How do you grip a surface that mixes charges, bare backbone and greasy side chains? Our site, on a polymerase beta nucleotidyltransferase domain-containing protein from an unclassified Nitratiruptor, has all three: a strand runs into a loop, then into a helix where glutamates sit beside leucines and a tyrosine.

Here is the target: MFDKSTIVEKLKSYFSTKQEIKFAYLFGSVASDKAFSLSDIDIAVMCSKKCNVMELMAQLSYLLKFDEVEVVDLSQTHNLRLIKEIIQKGIVLKDSPTREEWELQKYHQALDFINHTKVIYGY

And here is our starting antibody Fv: VH: EVQLVQSGAEVKKPGESLKISCRGSGYSFTNSRIGWVRQMPGKGLEWMGIIYIGYSYARYSPSFQGQVTISADKSINTAYLQWSSLKASDTAMYYCARLNSDNPILVSGLEYWGQGTLVTVSS VL: DIQMTQSPSSLSASVGDRVTITCRASQSVLMALNWYQQKPGKTPKLLIYAISNLQSGVPSRFSGSGSGTDFTLTISSLQPEDFATYYCQQALLASSLSFGQGTKVEIK

Computed backbone of the complex, before any changes:
Amino acid sequence: MFDKSTIVEKLKSYFSTKQEIKFAYLFGSVASDKAFSLSDIDIAVMCSKKCNVMELMAQLSYLLKFDEVEVVDLSQTHNLRLIKEIIQKGIVLKDSPTREEWELQKYHQALDFINHTKVIYGY
Amino acid sequence: EVQLVQSGAEVKKPGESLKISCRGSGYSFTNSRIGWVRQMPGKGLEWMGIIYIGYSYARYSPSFQGQVTISADKSINTAYLQWSSLKASDTAMYYCARLNSDNPILVSGLEYWGQGTLVTVSS
Amino acid sequence: DIQMTQSPSSLSASVGDRVTITCRASQSVLMALNWYQQKPGKTPKLLIYAISNLQSGVPSRFSGSGSGTDFTLTISSLQPEDFATYYCQQALLASSLSFGQGTKVEIK
């Protein structure tokens, strides 16, 4: 696995050429400097249309010379806890004029979900 | 090393036009957002607006909407602040600052600042 | 439009004092609250981002706390180089950032 700064640089260059991708993040243990030899490289993407996740995983694995690349399509996931982690601790790989409002909307949704869970289950 | 270098001080008369610049170096502007901050003599900091350099897409604080134009030339990593007709009340220090777009918006700050451009408007 | 109100407007304190500056938002800014220092004749400098995260190179005597609408910057032991004006800033959306009016800290 390349070091974090090399991974980030390669991913930024890759995504800068991808018109169909609105914005993207690196997240998980690599983004947090907590990666070890068995860690995945975790990438989240928002596409202007439905993402081709299989194609992205293949292209990114080739680019990074690393087999354990995971891709999350942000338009398809319902995992609000994961989305909250991404928008609090992730590294932005590609920006978009729409990204900040999307992040705000999702943060509010995640907080509402967490509060609802506390009311129902006492957490 | 990221640097923001602003154009030199200006002495103008009311009604004259002016365009000041902020040139970035030491980092790619592809994912950069450059904001403009006014500081009138003896006063605090005021947010004017921001430009998404890669998209040449500007957004303005309500107080400055229609009062100034924010633009960019991404080929030379430069943002601009422009008045079509200066007023004496435009006398101020003007800073550019880079919003770190490697972070999600809720954890971003104005990490790098230009040295400021003093604009004096007097008859 | 989110209004940021700082208190106090100015203060005088001695070297070694604990200094507390407060910032109140007219509506929730979530965690998007930053603090800046501006020394006389100098450019502003980011101190703290997202309520409590210390910017690289900022001394550990600076700390931030709070949530939602009420936030605090604390200097645990004031030093002579801390003579400055301090600004809070909400950064909920980059297009609509706003600063507090500032708090001037003078060293006795």
């Amino acid at each position: 696995m390349f070091d974090k700064s090399t991974i980030v640089e390669k991913l930024k260059s890759y995504f800068s050429t991808k018109q169909e991708i609105k914005f993207a993040y690196l997240f998980g243990s690599v983004a947090s400097d907590k990666a070890f030899s068995l860690s995945d490289i975790d990438i989240a993407v928002m596409c202007s249309k439905k993402c081709n996740v299989m194609e992205l995983m293949a292209q990114l694995s080739y680019l990074l010379k690393f087999d354990e690349v995971e891709v999350v399509d942000l338009s398809q996931t319902h995992n609000l806890r994961l989305i909250k982690e991404i928008i609090q601790k992730g590294i932005v790989l590609k920006d978009s004029p729409t990204r900040e409002e999307w992040e705000l909307q999702k943060y509010h949704q995640a907080l509402d979900f967490i509060n609802h869970t506390k009311v129902i289950y006492g957490y | 090393e990221v640097q923001l270098v602003q154009s030199g001080a200006e002495v103008k008369k009311p009604g004259e036009s002016l365009k000041i610049s902020c040139r970035g170096s030491g980092y790619s502007f592809t994912n950069s957002r450059i904001g403009w901050v006014r500081q009138m003599p003896g006063k605090g900091l005021e947010w004017m607006g921001i430009i998404y350099i890669g998209y040449s897409y500007a957004r303005y604080s309500p107080s400055f909407q229609g009062q100034v134009t924010i633009s960019a030339d991404k080929s030379i990593n430069t943002a601009y602040l422009q008045w079509s007709s200066l007023k004496a009340s435009d006398t101020a220090m003007y800073y550019c600052a880079r919003l770190n777009s490697d972070n999600p918006i809720l954890v971003s700050g104005l990490e790098y600042w230009g040295q400021g451009t003093l604009v004096t408007v007097s008859s | 439009d989110i209004q940021m109100t700082q208190s106090p407007s100015s203060l005088s304190a001695s070297v070694g004092d604990r200094v507390t500056i407060t910032c109140r938002a007219s509506q929730s800014v979530l965690m998007a609250l930053n603090w800046y220092q501006q020394k006389p004749g100098k450019t502003p400098k980011l101190l703290i981002y997202a309520i409590s995260n210390l910017q690289s190179g900022v001394p550990s005597r600076f700390s931030g706390s709070g949530s939602g609408t009420d936030f605090t910057l604390t200097i645990s032991s004031l030093q002579p180089e801390d003579f400055a004006t301090y600004y809070c800033q909400q950064a909920l959306l980059a297009s609509s950032l706003s600063f507090g009016q500032g708090t001037k800290v003078e060293i006795k």

Every structure and effect on binding here is a computed guess, and nothing has been measured. Binder residues carry HC or LC, for heavy or light chain, and are numbered sequentially along each chain. Residues without a prefix are the target's.

We begin with HC Y55N, in CDR-H2. Think of it as a predicted downgrade to binding. The tyrosine hydrogen-bonds to the backbone of D95 and lies against S96 and P97. Asparagine keeps only P97, probably because it is too short to span that loop. We keep the tyrosine.

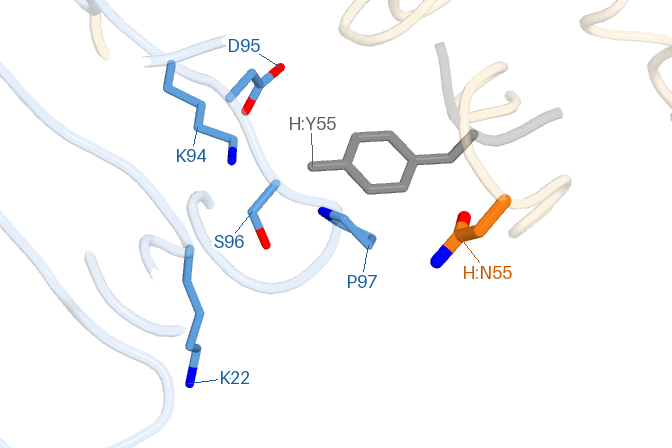
HC Y55N by target D95, S96 and P97, with the old side chain gray, the new one orange and target residues blue. Only one of the repeated predictions is pictured each time, with dashes for its possible hydrogen bonds; the text follows the consensus of the predictions, so the two can differ.

Round two is LC A94S, in CDR-L3, and the modelled interface is plausibly more stable. Alanine holds E100 through its backbone. Serine preserves that bond and adds one from its hydroxyl, a natural partner for a carboxylate. This becomes the current lead.

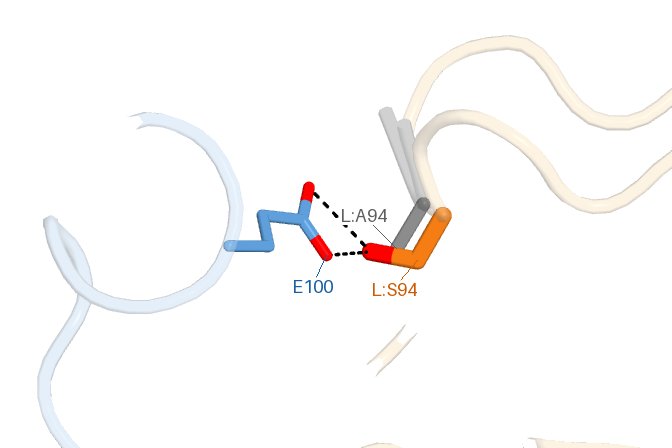
LC A94S beside target E100.

Next comes LC L30Y, in CDR-L1. The predicted complex is likely tighter than with the current lead. Leucine touches Y107 and H108. Tyrosine lies along L104, Y107 and L111 and hydrogen-bonds to H108, so a broad ring with a polar tip seems to suit this helix face. We carry it forward.

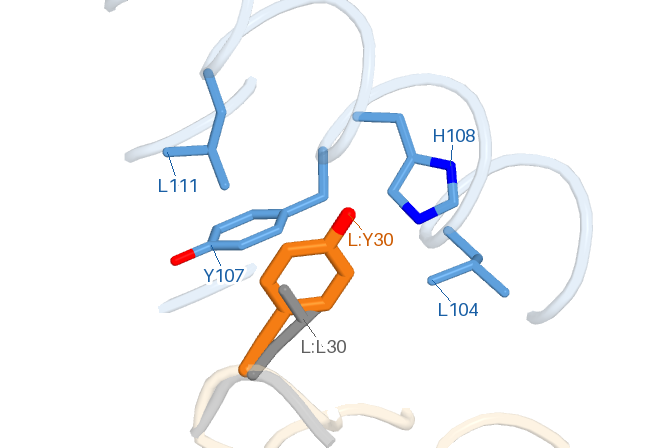
LC L30Y with target L104, Y107, H108 and L111.

Next door, we have LC M31F. As far as predicted binding goes, it is detrimental. Both side chains touch Q88 and Y107, so the contacts don't explain the loss. Perhaps flexible methionine fits better than a rigid ring. Methionine stays.

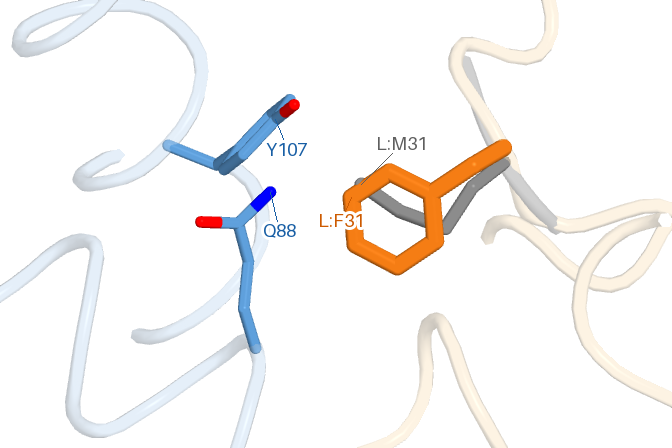
LC M31F near target Q88 and Y107.

Round five pairs HC Y52L, in CDR-H2, with HC I105F, in CDR-H3. Think of the pair as an expected upgrade. Leucine gives up tyrosine's hydrogen bond to E100 but extends its contact from P97 to D95 and S96. Phenylalanine keeps isoleucine's contact with E100 and its backbone bond to E103, though it no longer rests against E103. Nearby, HC N31 picks up backbone bonds to L93 and D95. A snugger fit along the loop may be the reason, but we can't divide the credit. Both substitutions join the current lead.

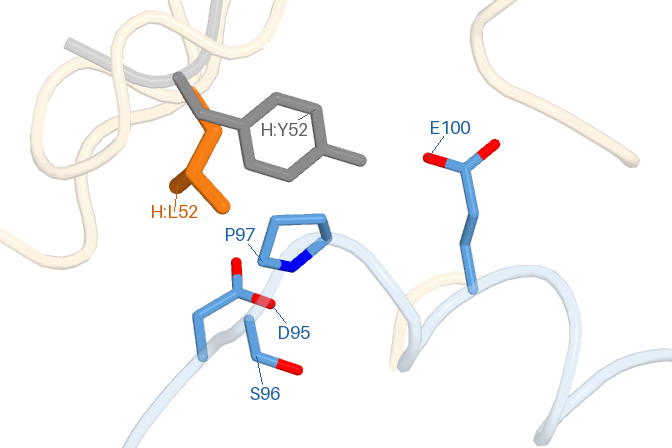
HC Y52L with target D95, S96, P97 and E100.

Now HC L106V, in CDR-H3. The interface is plausibly far less stable, and the prediction cannot place the binder reliably. Leucine bridges I87, L104 and Y107. Valine is shorter and branches nearer the backbone, so I suspect it cannot fill that hydrophobic space. We keep leucine.

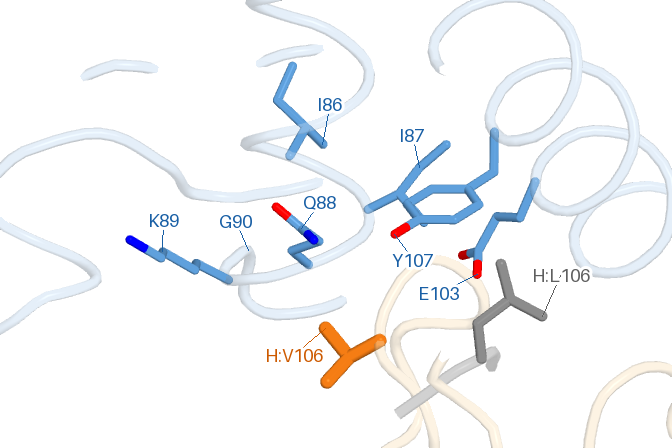
HC L106V laid onto the earlier design's pose, near target I87, E103 and Y107.

In the same loop, take HC P104A. The modelled complex is likely no different from the current lead. Proline touches Y25, I87 and G90, while alanine reaches only I87. Apparently the ring's extra contacts count for little. With no gain, proline stays.

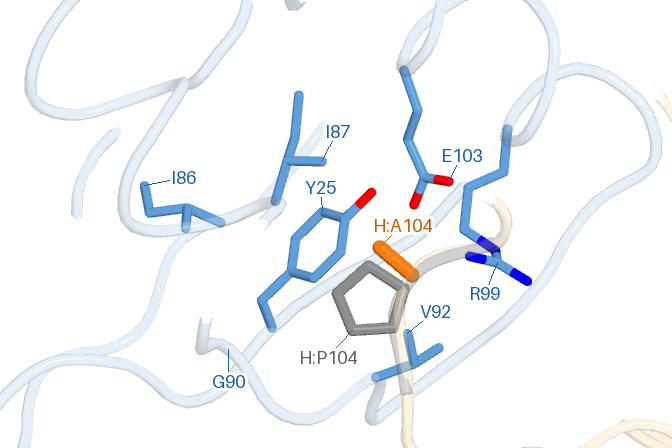
HC P104A near target Y25, I87 and G90.

Round eight combines HC N31E, in CDR-H1, with HC Y55V. For predicted binding, this is severely detrimental, and no trustworthy pose emerges. In the current lead, both residues hydrogen-bond to the backbone of D95. Glutamate would bring negative charge toward that aspartate, and valine has neither tyrosine's reach nor its hydroxyl. Either could be responsible, and we keep neither.

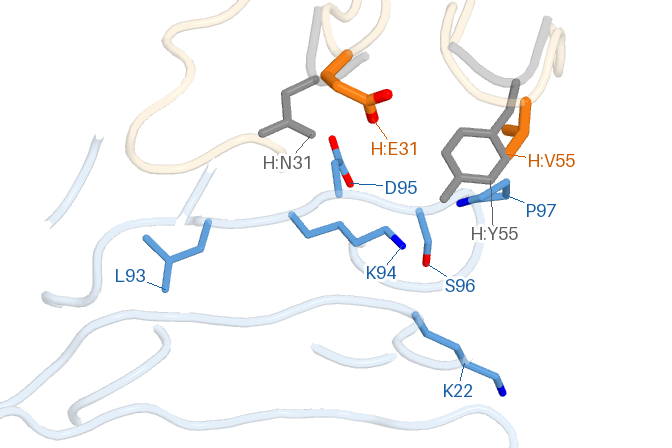
HC N31E and HC Y55V laid onto the earlier design's pose, along target L93 through P97.

Then we have HC R33E, in CDR-H1, with HC N103R, in CDR-H3. Think of these as a computed downgrade. HC R33 forms salt bridges with D95 and E100 and bonds to the S96 backbone, despite the like charge of R99 nearby. Glutamate trades all that for a bridge to R99, and sits close to negative D95. HC 103 only grazes G90, V92 and R99 with either side chain. That points toward the charge reversal, though it isn't isolated. Both are dropped.

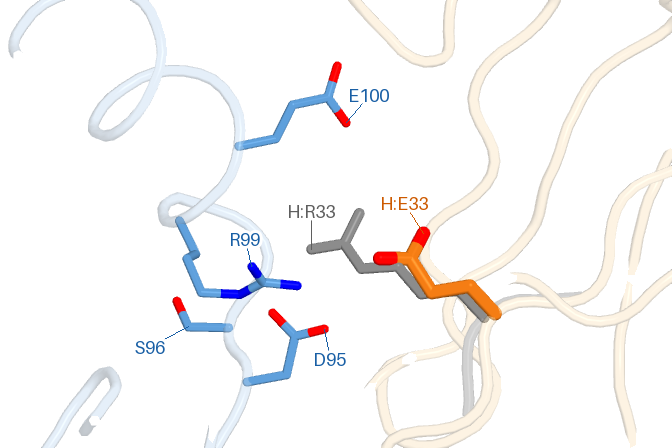
HC R33E among target D95, S96, R99 and E100.

Round ten is HC N31M alone. The predicted interface is plausibly as stable as before. Asparagine's bonds to the L93 and D95 backbone give way to methionine lying along V92, L93 and K94. Packing seems able to stand in for hydrogen bonding here. The current lead is unchanged.

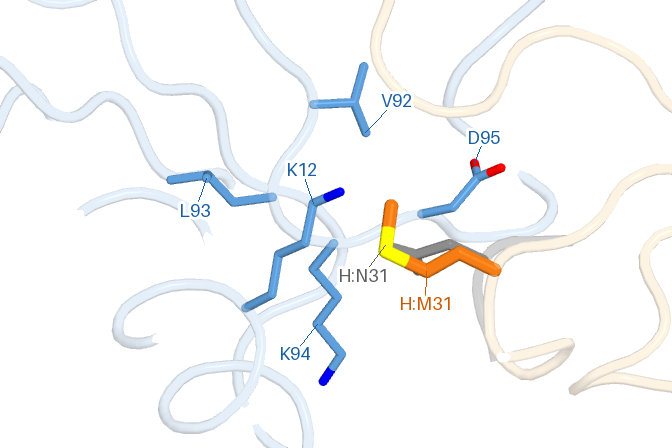
HC N31M along target V92, L93, K94 and D95.

Back on the light chain, we try LC S94R. The complex is expected to be looser than with the current lead. You might imagine a salt bridge to E100, but arginine instead leans on L104 and loses serine's bonds to E100. HC L106 also loses touch with I87 and L104. The long side chain probably shifts the fit, so serine stays.

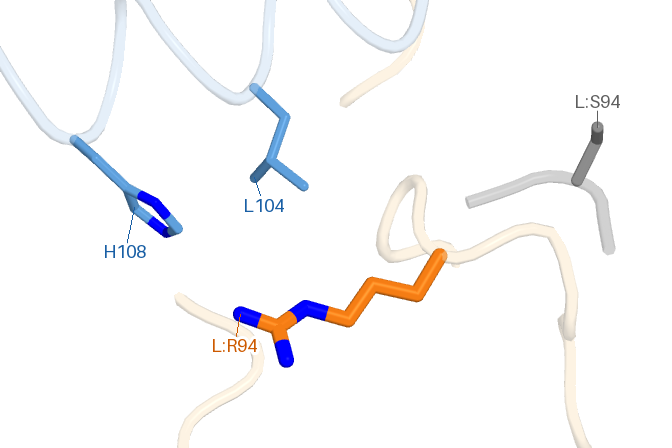
LC S94R near target L104 and H108, with the old binder laid onto the new pose.

What about HC Y57F, in CDR-H2? As far as modelled binding goes, it is neutral. Either ring rests on P97, which suggests the hydroxyl contributes little. We stay with tyrosine.

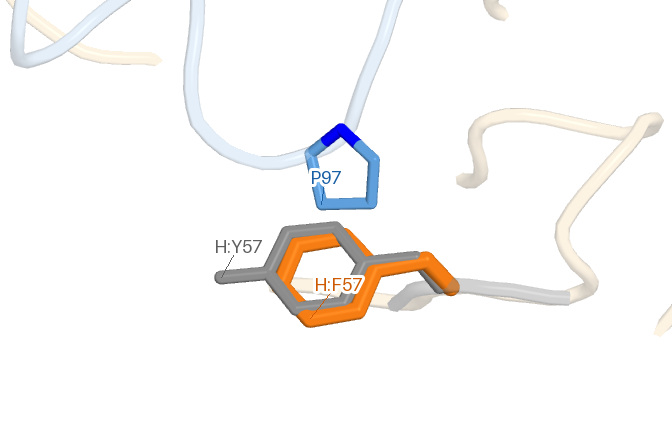
HC Y57F beside target P97.

Round thirteen is HC Y55R. Think of it as a large predicted downgrade, with no dependable placement of the binder. Arginine is long and can donate hydrogen bonds, but it lacks the ring that covers S96 and P97. Together with the asparagine and valine results, this suggests the loop wants an aromatic face with a well-placed hydroxyl. Tyrosine remains.

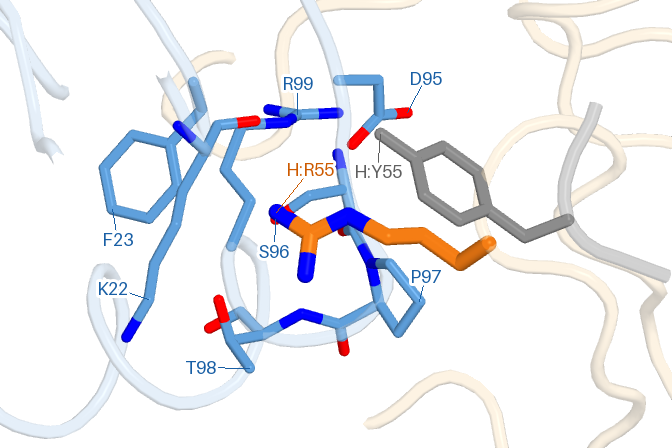
HC Y55R laid onto the earlier design's pose, near target K22, D95, S96 and P97.

With HC S101E, in CDR-H3, the computed interface is plausibly just as stable. Serine and glutamate each merely brush V92, so the new charge presumably has little to act on. We keep serine.

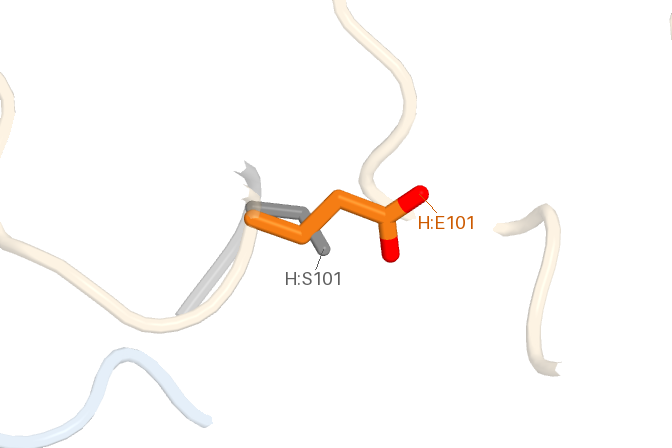
HC S101E, with no target residue close enough to draw.

Its neighbor gives us HC D102N. The predicted complex is likely about as tight as with the current lead. The salt bridge to K12 becomes a hydrogen bond, while the contact with I91 and the backbone pairing with V92 survive. The charge itself looks dispensable, but with nothing gained, aspartate stays.

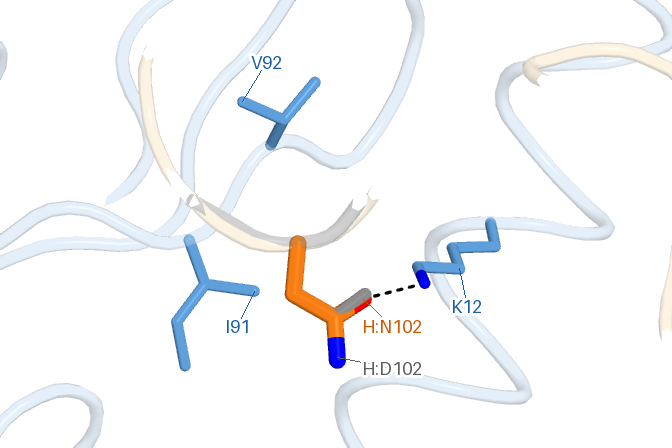
HC D102N with target K12, I91 and V92.

Round sixteen is HC F105Q. For expected binding, it is neutral. Glutamine, like phenylalanine, touches E100 and bonds to E103 through its backbone, so the ring seems unnecessary. That hints that HC Y52L drove the gain in round five, although we never see it without a change at HC 105. Phenylalanine stays.

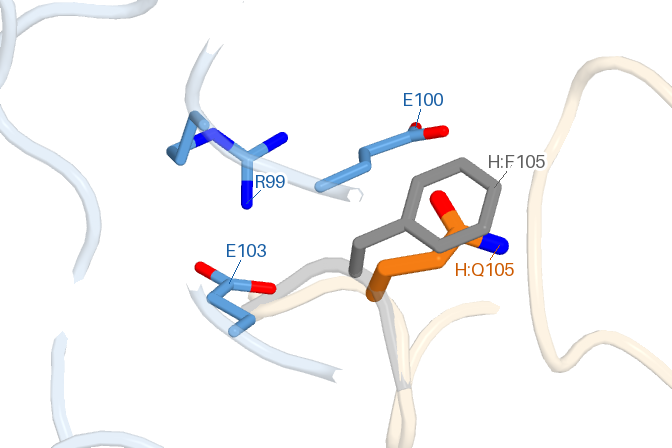
HC F105Q near target R99, E100 and E103.

So the best design comes from round five, carrying LC A94S, LC L30Y, HC Y52L and HC I105F. It is predicted to bind far better than the start, with a confidently modelled interface.

Here is its sequence: VH: EVQLVQSGAEVKKPGESLKISCRGSGYSFTNSRIGWVRQMPGKGLEWMGIILIGYSYARYSPSFQGQVTISADKSINTAYLQWSSLKASDTAMYYCARLNSDNPFLVSGLEYWGQGTLVTVSS VL: DIQMTQSPSSLSASVGDRVTITCRASQSVYMALNWYQQKPGKTPKLLIYAISNLQSGVPSRFSGSGSGTDFTLTISSLQPEDFATYYCQQALLSSSLSFGQGTKVEIK

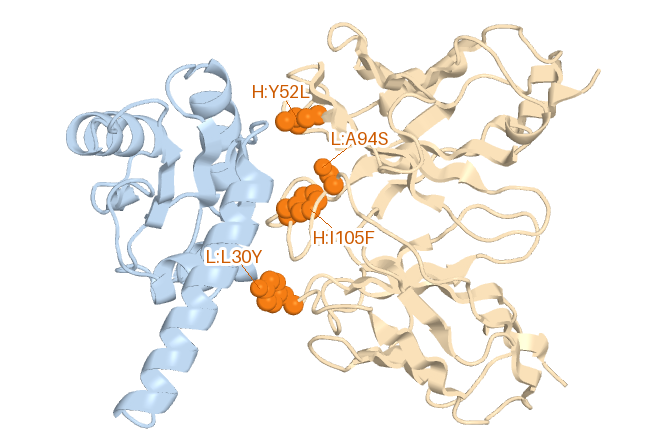
The whole final complex, with the target pale blue, the binder pale orange and side chains that differ from the start as orange spheres.

What does this target want? Along the loop from D95 to P97, the predictions favor tyrosine at HC 55, with leucine at HC 52 as part of a paired change, and apparently a positive HC R33 between D95 and E100. On the helices, they favor a leucine's reach at HC 106, tyrosine at LC 30 to cover the hydrophobic face and bond to H108, and a small hydroxyl at LC 94 for E100. At HC 102 and HC 105, backbone bonds persist across the side chains tried, and HC 31, HC 57, HC 101 and HC 104 each tolerate a change.

The predictions argue against replacing the HC 55 ring, shortening HC 106, or putting phenylalanine at LC 31 or arginine at LC 94. Be wary, too, of acidic residues facing D95, though that evidence comes only from paired substitutions.